An exposed strand at the edge of a protein poses a particular chemical problem. Its backbone offers hydrogen bonds, but water satisfies these too, so a binder must also complement the side chains around it. In this target, a carboxypeptidase regulatory-like domain-containing protein from Advenella, those side chains mix charged groups with small hydrophobic patches.

Target sequence: MNTQFSIRHIQTFLATSALALGLTIGCASTVFAQVQPQSYESIQYITGGIGNAEQNEMKSAEKDYNLHMTFSAVKDQAFLSDVAVQIVDKDNKKIFDAANTGPYLNVKLPDGKYELTATYKGETRKHAFTLAKGKTEKSVLRWPTE

Starting minibinder, 84 residues: EDTFYFTIPKNTNMSIQVDEEGLFVKLFIDDDDNLVLEFSDGTVFKFDLKENLGKTLTVKHKGYEFEVYIGEDEIKLTIRKLEQ

The two are predicted to dock like this:
């Protein structure tokens, strides 16, 4: 008859219950309907304007940016999206690049001379402008299609 | 169908592509307080802001009419293609 109870070695566990609770039912967020401030390096911008709500948001945001671009068709004045934009400074240095902009694009730039290149469906428009203290540049670029 | 309407704050330089061929009009206030309409073909029109406050001015260029109202805080531009 060998009855031995050994209650030695109770090891204390440091339980870092790290988790549990990162269990997320990862439902996709539905915030795609609103325009949001973005940046290219240190350059702040905002783009959008599909539908009345976004148009109002883009208009309300204009005060925070000194370059305001609008992209439209010549025919029927339709607003255009998926416009690729690059901006170079006076030294031909690319300081801004955004692949899918429009119908509105607002950019905050330092004072200086710039050239914007906008491409819609493979067709390019170039626009040179100067930003001076206290001035805003508002520009409308247009494509003949469709 | 070819009528465009713009409202331009006085601290804003406006550049508008008018036609498919790349005619631009630039609107700005110069250092002498003139409203300037400068076309990419080199044509320029100038209007004294104080003398024309509250008035509507009209110029015609390259088959378009440019109607400009000079308000206290903003300029209203109407661009209309003229029939031939």
């Amino acid at each position: 008859m060998n009855t031995q109870f050994s209650i030695r070695h109770i090891q204390t566990f440091l339980a870092t219950s790290a988790l549990a609770l990162g269990l997320t039912i990862g439902c996709a967020s539905t915030v795609f309907a609103q325009v949001q401030p973005q940046s290219y390096e240190s350059i702040q911008y905002i783009t959008g304007g599909i539908g009345n709500a976004e148009q109002n948001e883009m208009k309300s945001a204009e005060k925070d940016y000194n370059l305001h671009m609008t992209f439209s068709a010549v025919k029927d004045q339709a607003f255009l999206s998926d416009v690729a934009v690059q901006i170079v400074d006076k030294d031909n240095k690319k300081i801004f690049d955004a692949a899918n902009t429009g119908p509105y694009l607002n950019v905050k730039l330092p004072d200086g001379k710039y050239e914007l290149t906008a491409t819609y469906k493979g067709e390019t428009r170039k626009h040179a402008f100067t930003l001076a203290k206290g001035k805003t540049e508002k520009s409308v670029l247009r494509w003949p299609t469709e | 169908e070819d009528t465009f309407y713009f409202t331009i704050p006085k601290n804003t330089n406006m550049s508008i592509q008018v036609d498919e061929e790349g005619l631009f009009v630039k609107l700005f206030i110069d250092d002498d307080d003139n409203l300037v309409l400068e076309f990419s073909d080199g044509t320029v029109f100038k209007f004294d802001l104080k003398e024309n406050l509250g008035k509507t001015l009209t110029v015609k260029h390259k088959g378009y009419e440019f109607e400009v109202y000079i308000g206290e805080d903003e300029i209203k531009l109407t661009i209309r293609k003229l029939e031939q």

Every structure and binding outcome described here was computed, not measured.

In the starting model, the binder's second strand paired with the target strand running from T136 to R142. This was the first working design, and each mutant was built on and compared with the working design of the moment. Edits always refer to the binder.

## Mutant 1: F6L+I16Q

Binder F6 and I16 both rested against target V140. Changing them together was predicted to impair binding. The mutant could not be placed reliably on the target. Thinning the hydrophobic cover over V140 may have been responsible, though the two edits could not be separated.

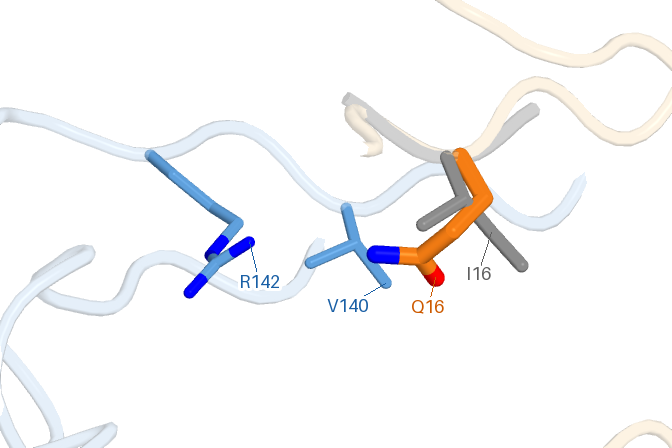
I16Q, laid onto the earlier design's pose, near target V140 and R142, with the old side chain gray, the new one orange and target residues blue. Throughout, dashed lines are the polar contacts of just the one model drawn; the description keeps to bonds found in a majority of the models.

## Mutant 2: E1A

The binder's terminal E1 only grazed target Q77. Alanine was predicted to be tolerated. It made no lasting contact, suggesting that this position contributed little, and the edit was not kept.

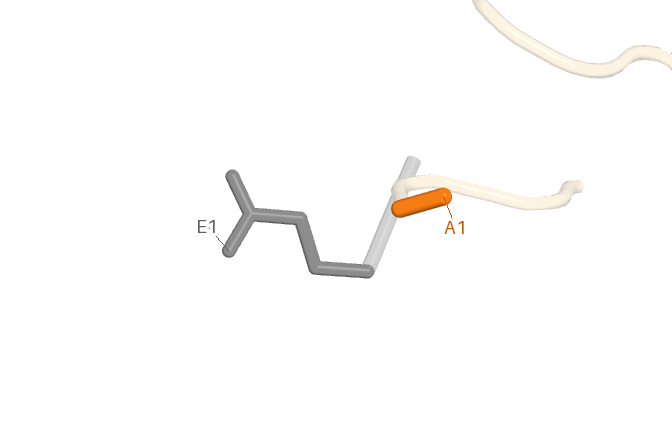
E1A, with no target residue close enough to be drawn.

## Mutant 3: F4V+T12D

Binder F4 lay against target Q77 and R142, and T12 against target T136. The modelled interface deteriorated with this pair. No trustworthy pose emerged to show which edit mattered, and both were dropped.

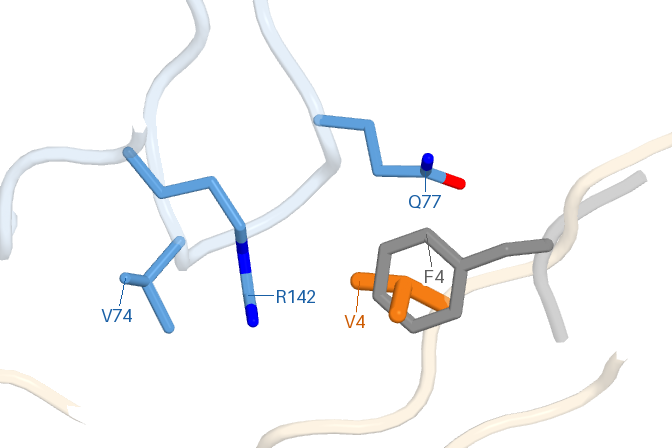
F4V beside target V74, Q77 and R142.

## Mutant 4: F4E

Here only the binder's phenyl ring beside target Q77 and R142 was replaced. Glutamate was expected to enhance affinity greatly. E4 still touched Q77 and formed a salt bridge with R142, although binder T3 lost its backbone hydrogen bond to Q77. A carboxylate probably suited this polar, positively charged spot better than a bulky ring. This became the working design.

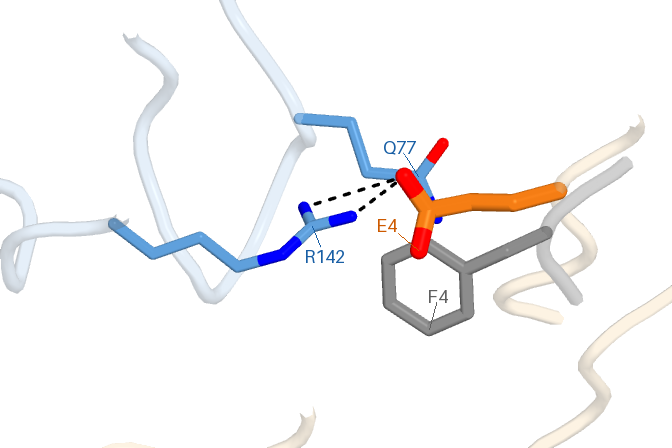
F4E beside target Q77 and R142.

## Mutant 5: Q17E

Binder Q17 paired with the backbone of target V140, and both touched and hydrogen-bonded to R142. Its acidic counterpart was predicted to be damaging. E17 retained those contacts and added a salt bridge to target R125, so the contacts did not explain the loss. Stripping water from a charge can cost more than an ion pair repays, which may have happened here.

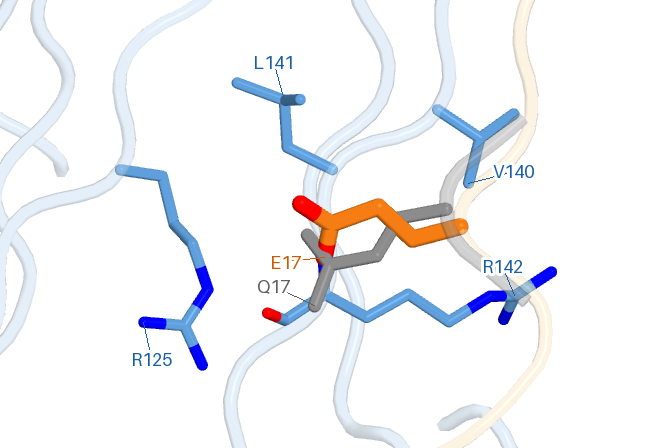
Q17E among target R125, V140, L141 and R142.

## Mutant 6: S15Y

Binder S15 hydrogen-bonded to target E137, touched S139 and paired with the K138 and V140 backbone. Tyrosine was predicted to improve binding. It kept the pairing and gave up the E137 bond, laying its ring against target H127, S139 and L141. Binder Q17 also took over from F24 in touching L141. The broad ring probably covered surface that serine could not reach, and S15Y joined the working design.

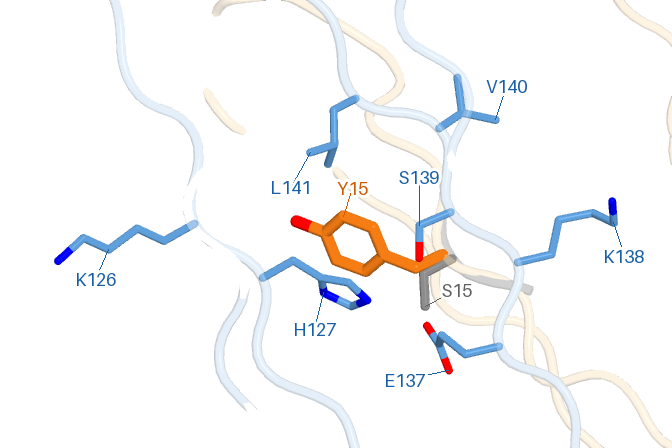
S15Y with target H127, E137, S139 and L141 among its neighbours.

## Mutant 7: Q17E with Y15 present

Binder Q17 now lay against target R125, L141 and R142. On this background, glutamate was expected to leave affinity about unchanged. E17 kept the strand pairing and the L141 and R142 contacts, but formed no bridge to R125. The charge offered no predicted benefit in either setting, so Q17 stayed.

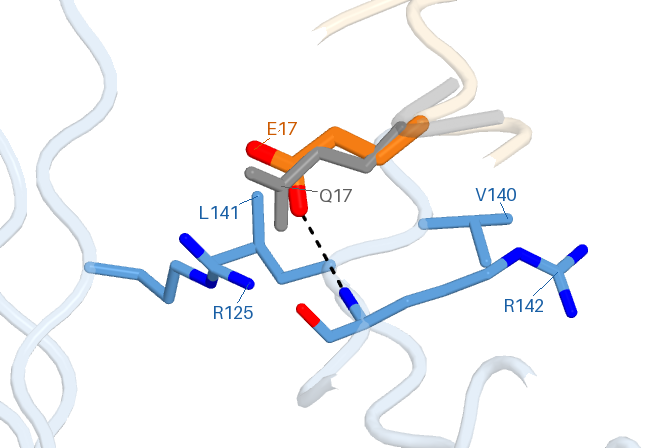
Q17E near target R125, V140, L141 and R142.

## Mutant 8: E4M+F6V

Binder E4 touched target Q77 and bridged to R142, while F6 covered target V140. The modelled interface deteriorated sharply. M4 touched Q77 and R142 without the charge pair, and V6 fell out of regular contact with the target. New contacts from binder T3 and T12 evidently did not compensate. Either edit could have contributed.

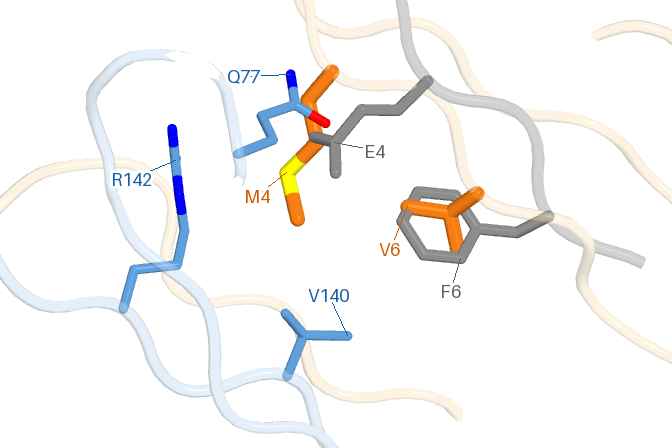
E4M+F6V near target Q77, V140 and R142.

## Mutant 9: Y15R

The ring of binder Y15 spanned target H127, S139 and L141. Arginine was expected to hurt badly. R15 kept the backbone pairing and hydrogen-bonded to H127, but lost S139 and L141, and binder Q17 lost L141 too. Covering this patch apparently mattered more than adding a hydrogen bond.

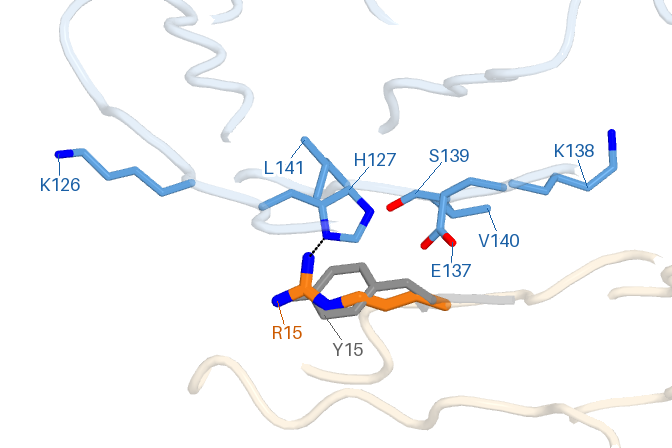
Y15R near target H127, S139 and L141.

## Mutant 10: N11E

Binder N11, in a loop, shared a backbone hydrogen bond with target T136. The edit was predicted to impair binding. E11 preserved that bond and gained a salt bridge to target K135, leaving the decline unexplained by contacts. Asparagine may have suited the loop's shape better.

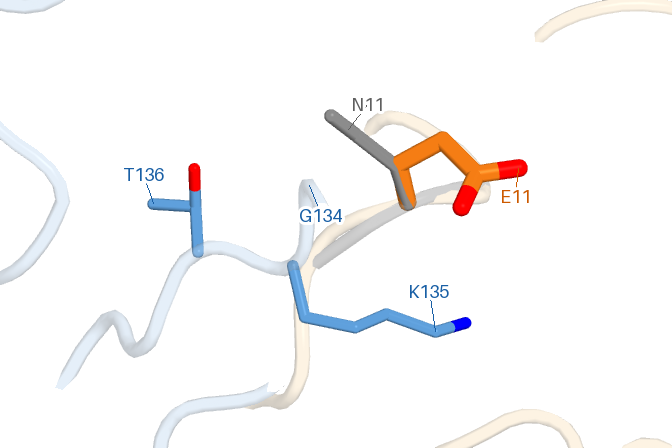
N11E beside target G134, K135 and T136.

## Mutant 11: D2V

Binder D2 had no consistent partner on the target. Valine was expected neither to help nor to hurt. It reached target Q77, but this peripheral contact seemed to add little, and the working design stood.

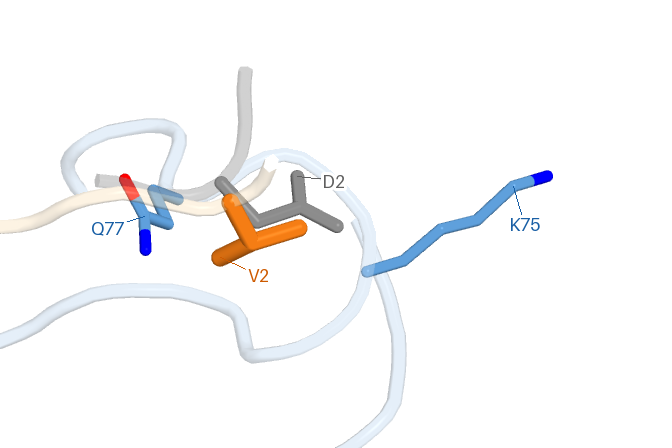
D2V near target K75 and Q77.

## Mutant 12: E4F+N13Q

Binder E4 held its salt bridge to target R142, and N13 paired with the backbone of target T136 and K138. This combination was predicted to be severely damaging. F4 touched target Q77 and R142, while Q13 kept the pairing and added a hydrogen bond to target E137. Given mutant 4, restoring phenylalanine was the likelier cause, though N13Q was never tested alone.

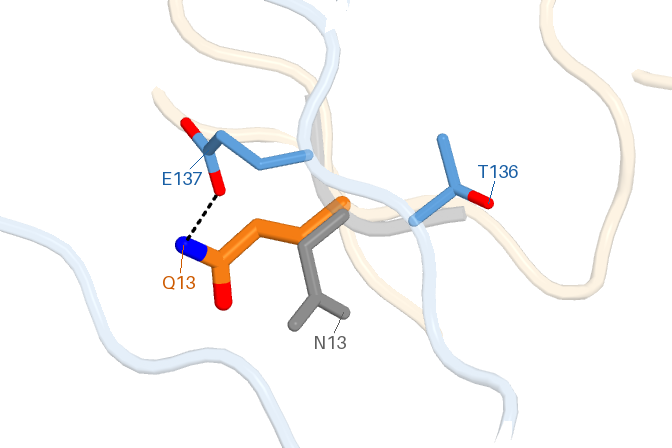
N13Q beside target T136 and E137.

## Mutant 13: E4V+N13W

The same binder residues, E4 at target R142 and N13 along target T136 and K138, were changed again. The pair was expected to reduce affinity substantially. The binder's placement became too uncertain to read contacts from. Both mutants containing V4 had fared poorly, but each carried a second edit.

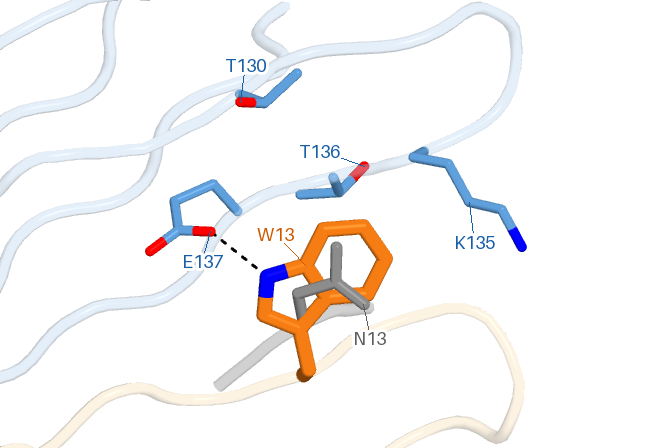
N13W near target T130, K135, T136 and E137.

## Mutant 14: E4L+E20D

Binder E4 contacted target Q77 and R142, and the loop residue E20 touched target V74. Together, the edits were predicted to be advantageous. L4 lay against R142 and the shorter D20 against target P144. Binder T3 and V18 regained backbone hydrogen bonds to Q77 and R142, respectively, while Y15 lost target S139.

The salt bridge was therefore dispensable in this combination. Leucine may have fitted the aliphatic stem of R142, but neither edit could be credited alone. Both entered the working design.

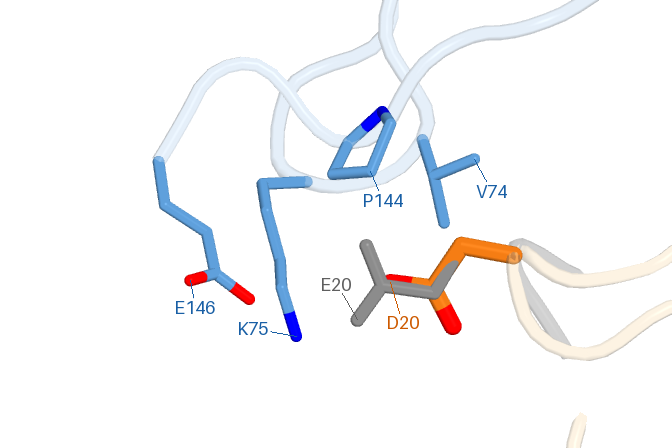
E20D near target V74, K75, P144 and E146.

## Mutant 15: K26E

Binder K26 brushed target A128. Reversing its charge was predicted to be tolerated. E26 made no persistent contact, and binder D2 gained a hydrogen bond to target Q77. The position was probably too peripheral to matter, and the edit was left out.

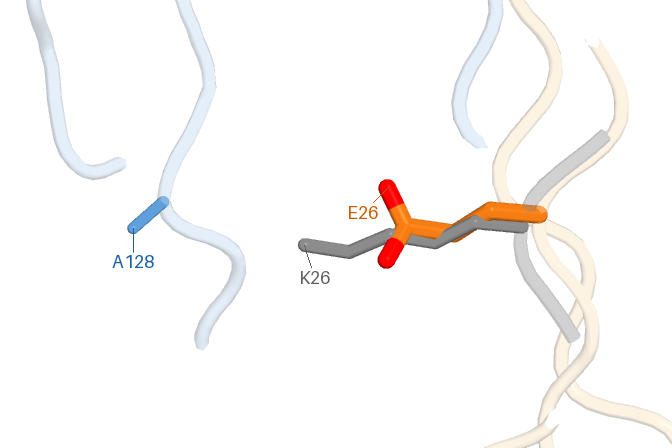
K26E near target A128.

## Mutant 16: F6L

Binder F6 still sat against target V140. Leucine alone was predicted to impair binding severely. L6 scarcely reached V140, suggesting that hydrophobicity was insufficient without the ring's size and reach. This agreed with mutants 1 and 8, which had also shrunk this side chain.

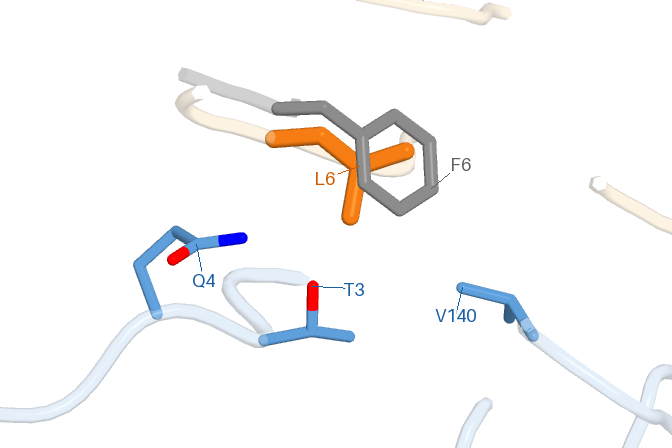
F6L near the target's T3, Q4 and V140.

## Mutant 17: M14Q+Q17V

Binder M14 leaned on target K138, while Q17 contacted target R125, L141 and R142 and paired with V140. The modelled interface deteriorated markedly. No dependable pose remained. Lost packing along the paired strand was a plausible cause, but it could not be assigned to either edit.

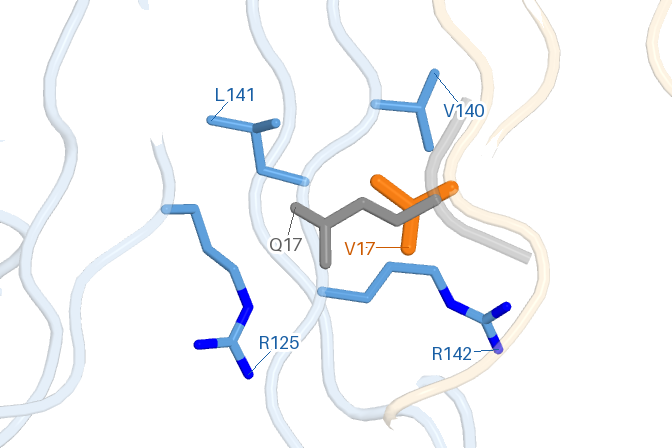
Q17V, laid onto the earlier design's pose, near target R125, V140, L141 and R142.

## What the predictions favor

The best design overall was mutant 14, carrying F4L+S15Y+E20D relative to the start. Its interface was confidently modelled, and it was predicted to bind far better than the starting minibinder.

Final sequence: EDTLYFTIPKNTNMYIQVDDEGLFVKLFIDDDDNLVLEFSDGTVFKFDLKENLGKTLTVKHKGYEFEVYIGEDEIKLTIRKLEQ

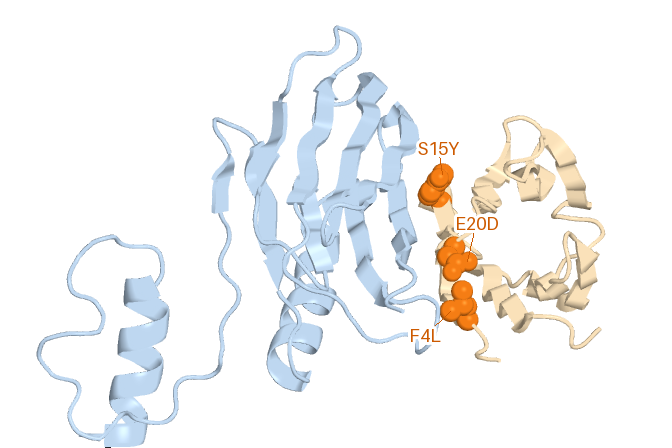
The final complex, with the target pale blue, the binder pale orange and side chains that differ from the start as orange spheres.

The predictions favor a binder whose residues 11 to 18 follow the target's T136 to R142 backbone, with well-fitted side chains on both faces. On one face, binder position 6 needs phenylalanine's reach to cover target V140 alongside I16. On the other, tyrosine at 15 suits target H127 and L141, with neutral glutamine at 17. Beside target R142, position 4 does better with glutamate than phenylalanine, and better still with leucine when D20 accompanies it near target P144. Binder M14 and I16 are prudent to keep, although neither was tested alone, while positions 1, 2 and 26 appear permissive.

The models argue against shrinking F6, putting arginine at 15, or adding acids at 11 and 17 merely because a positive target residue is nearby. On this surface, a new salt bridge does not by itself mean better predicted binding.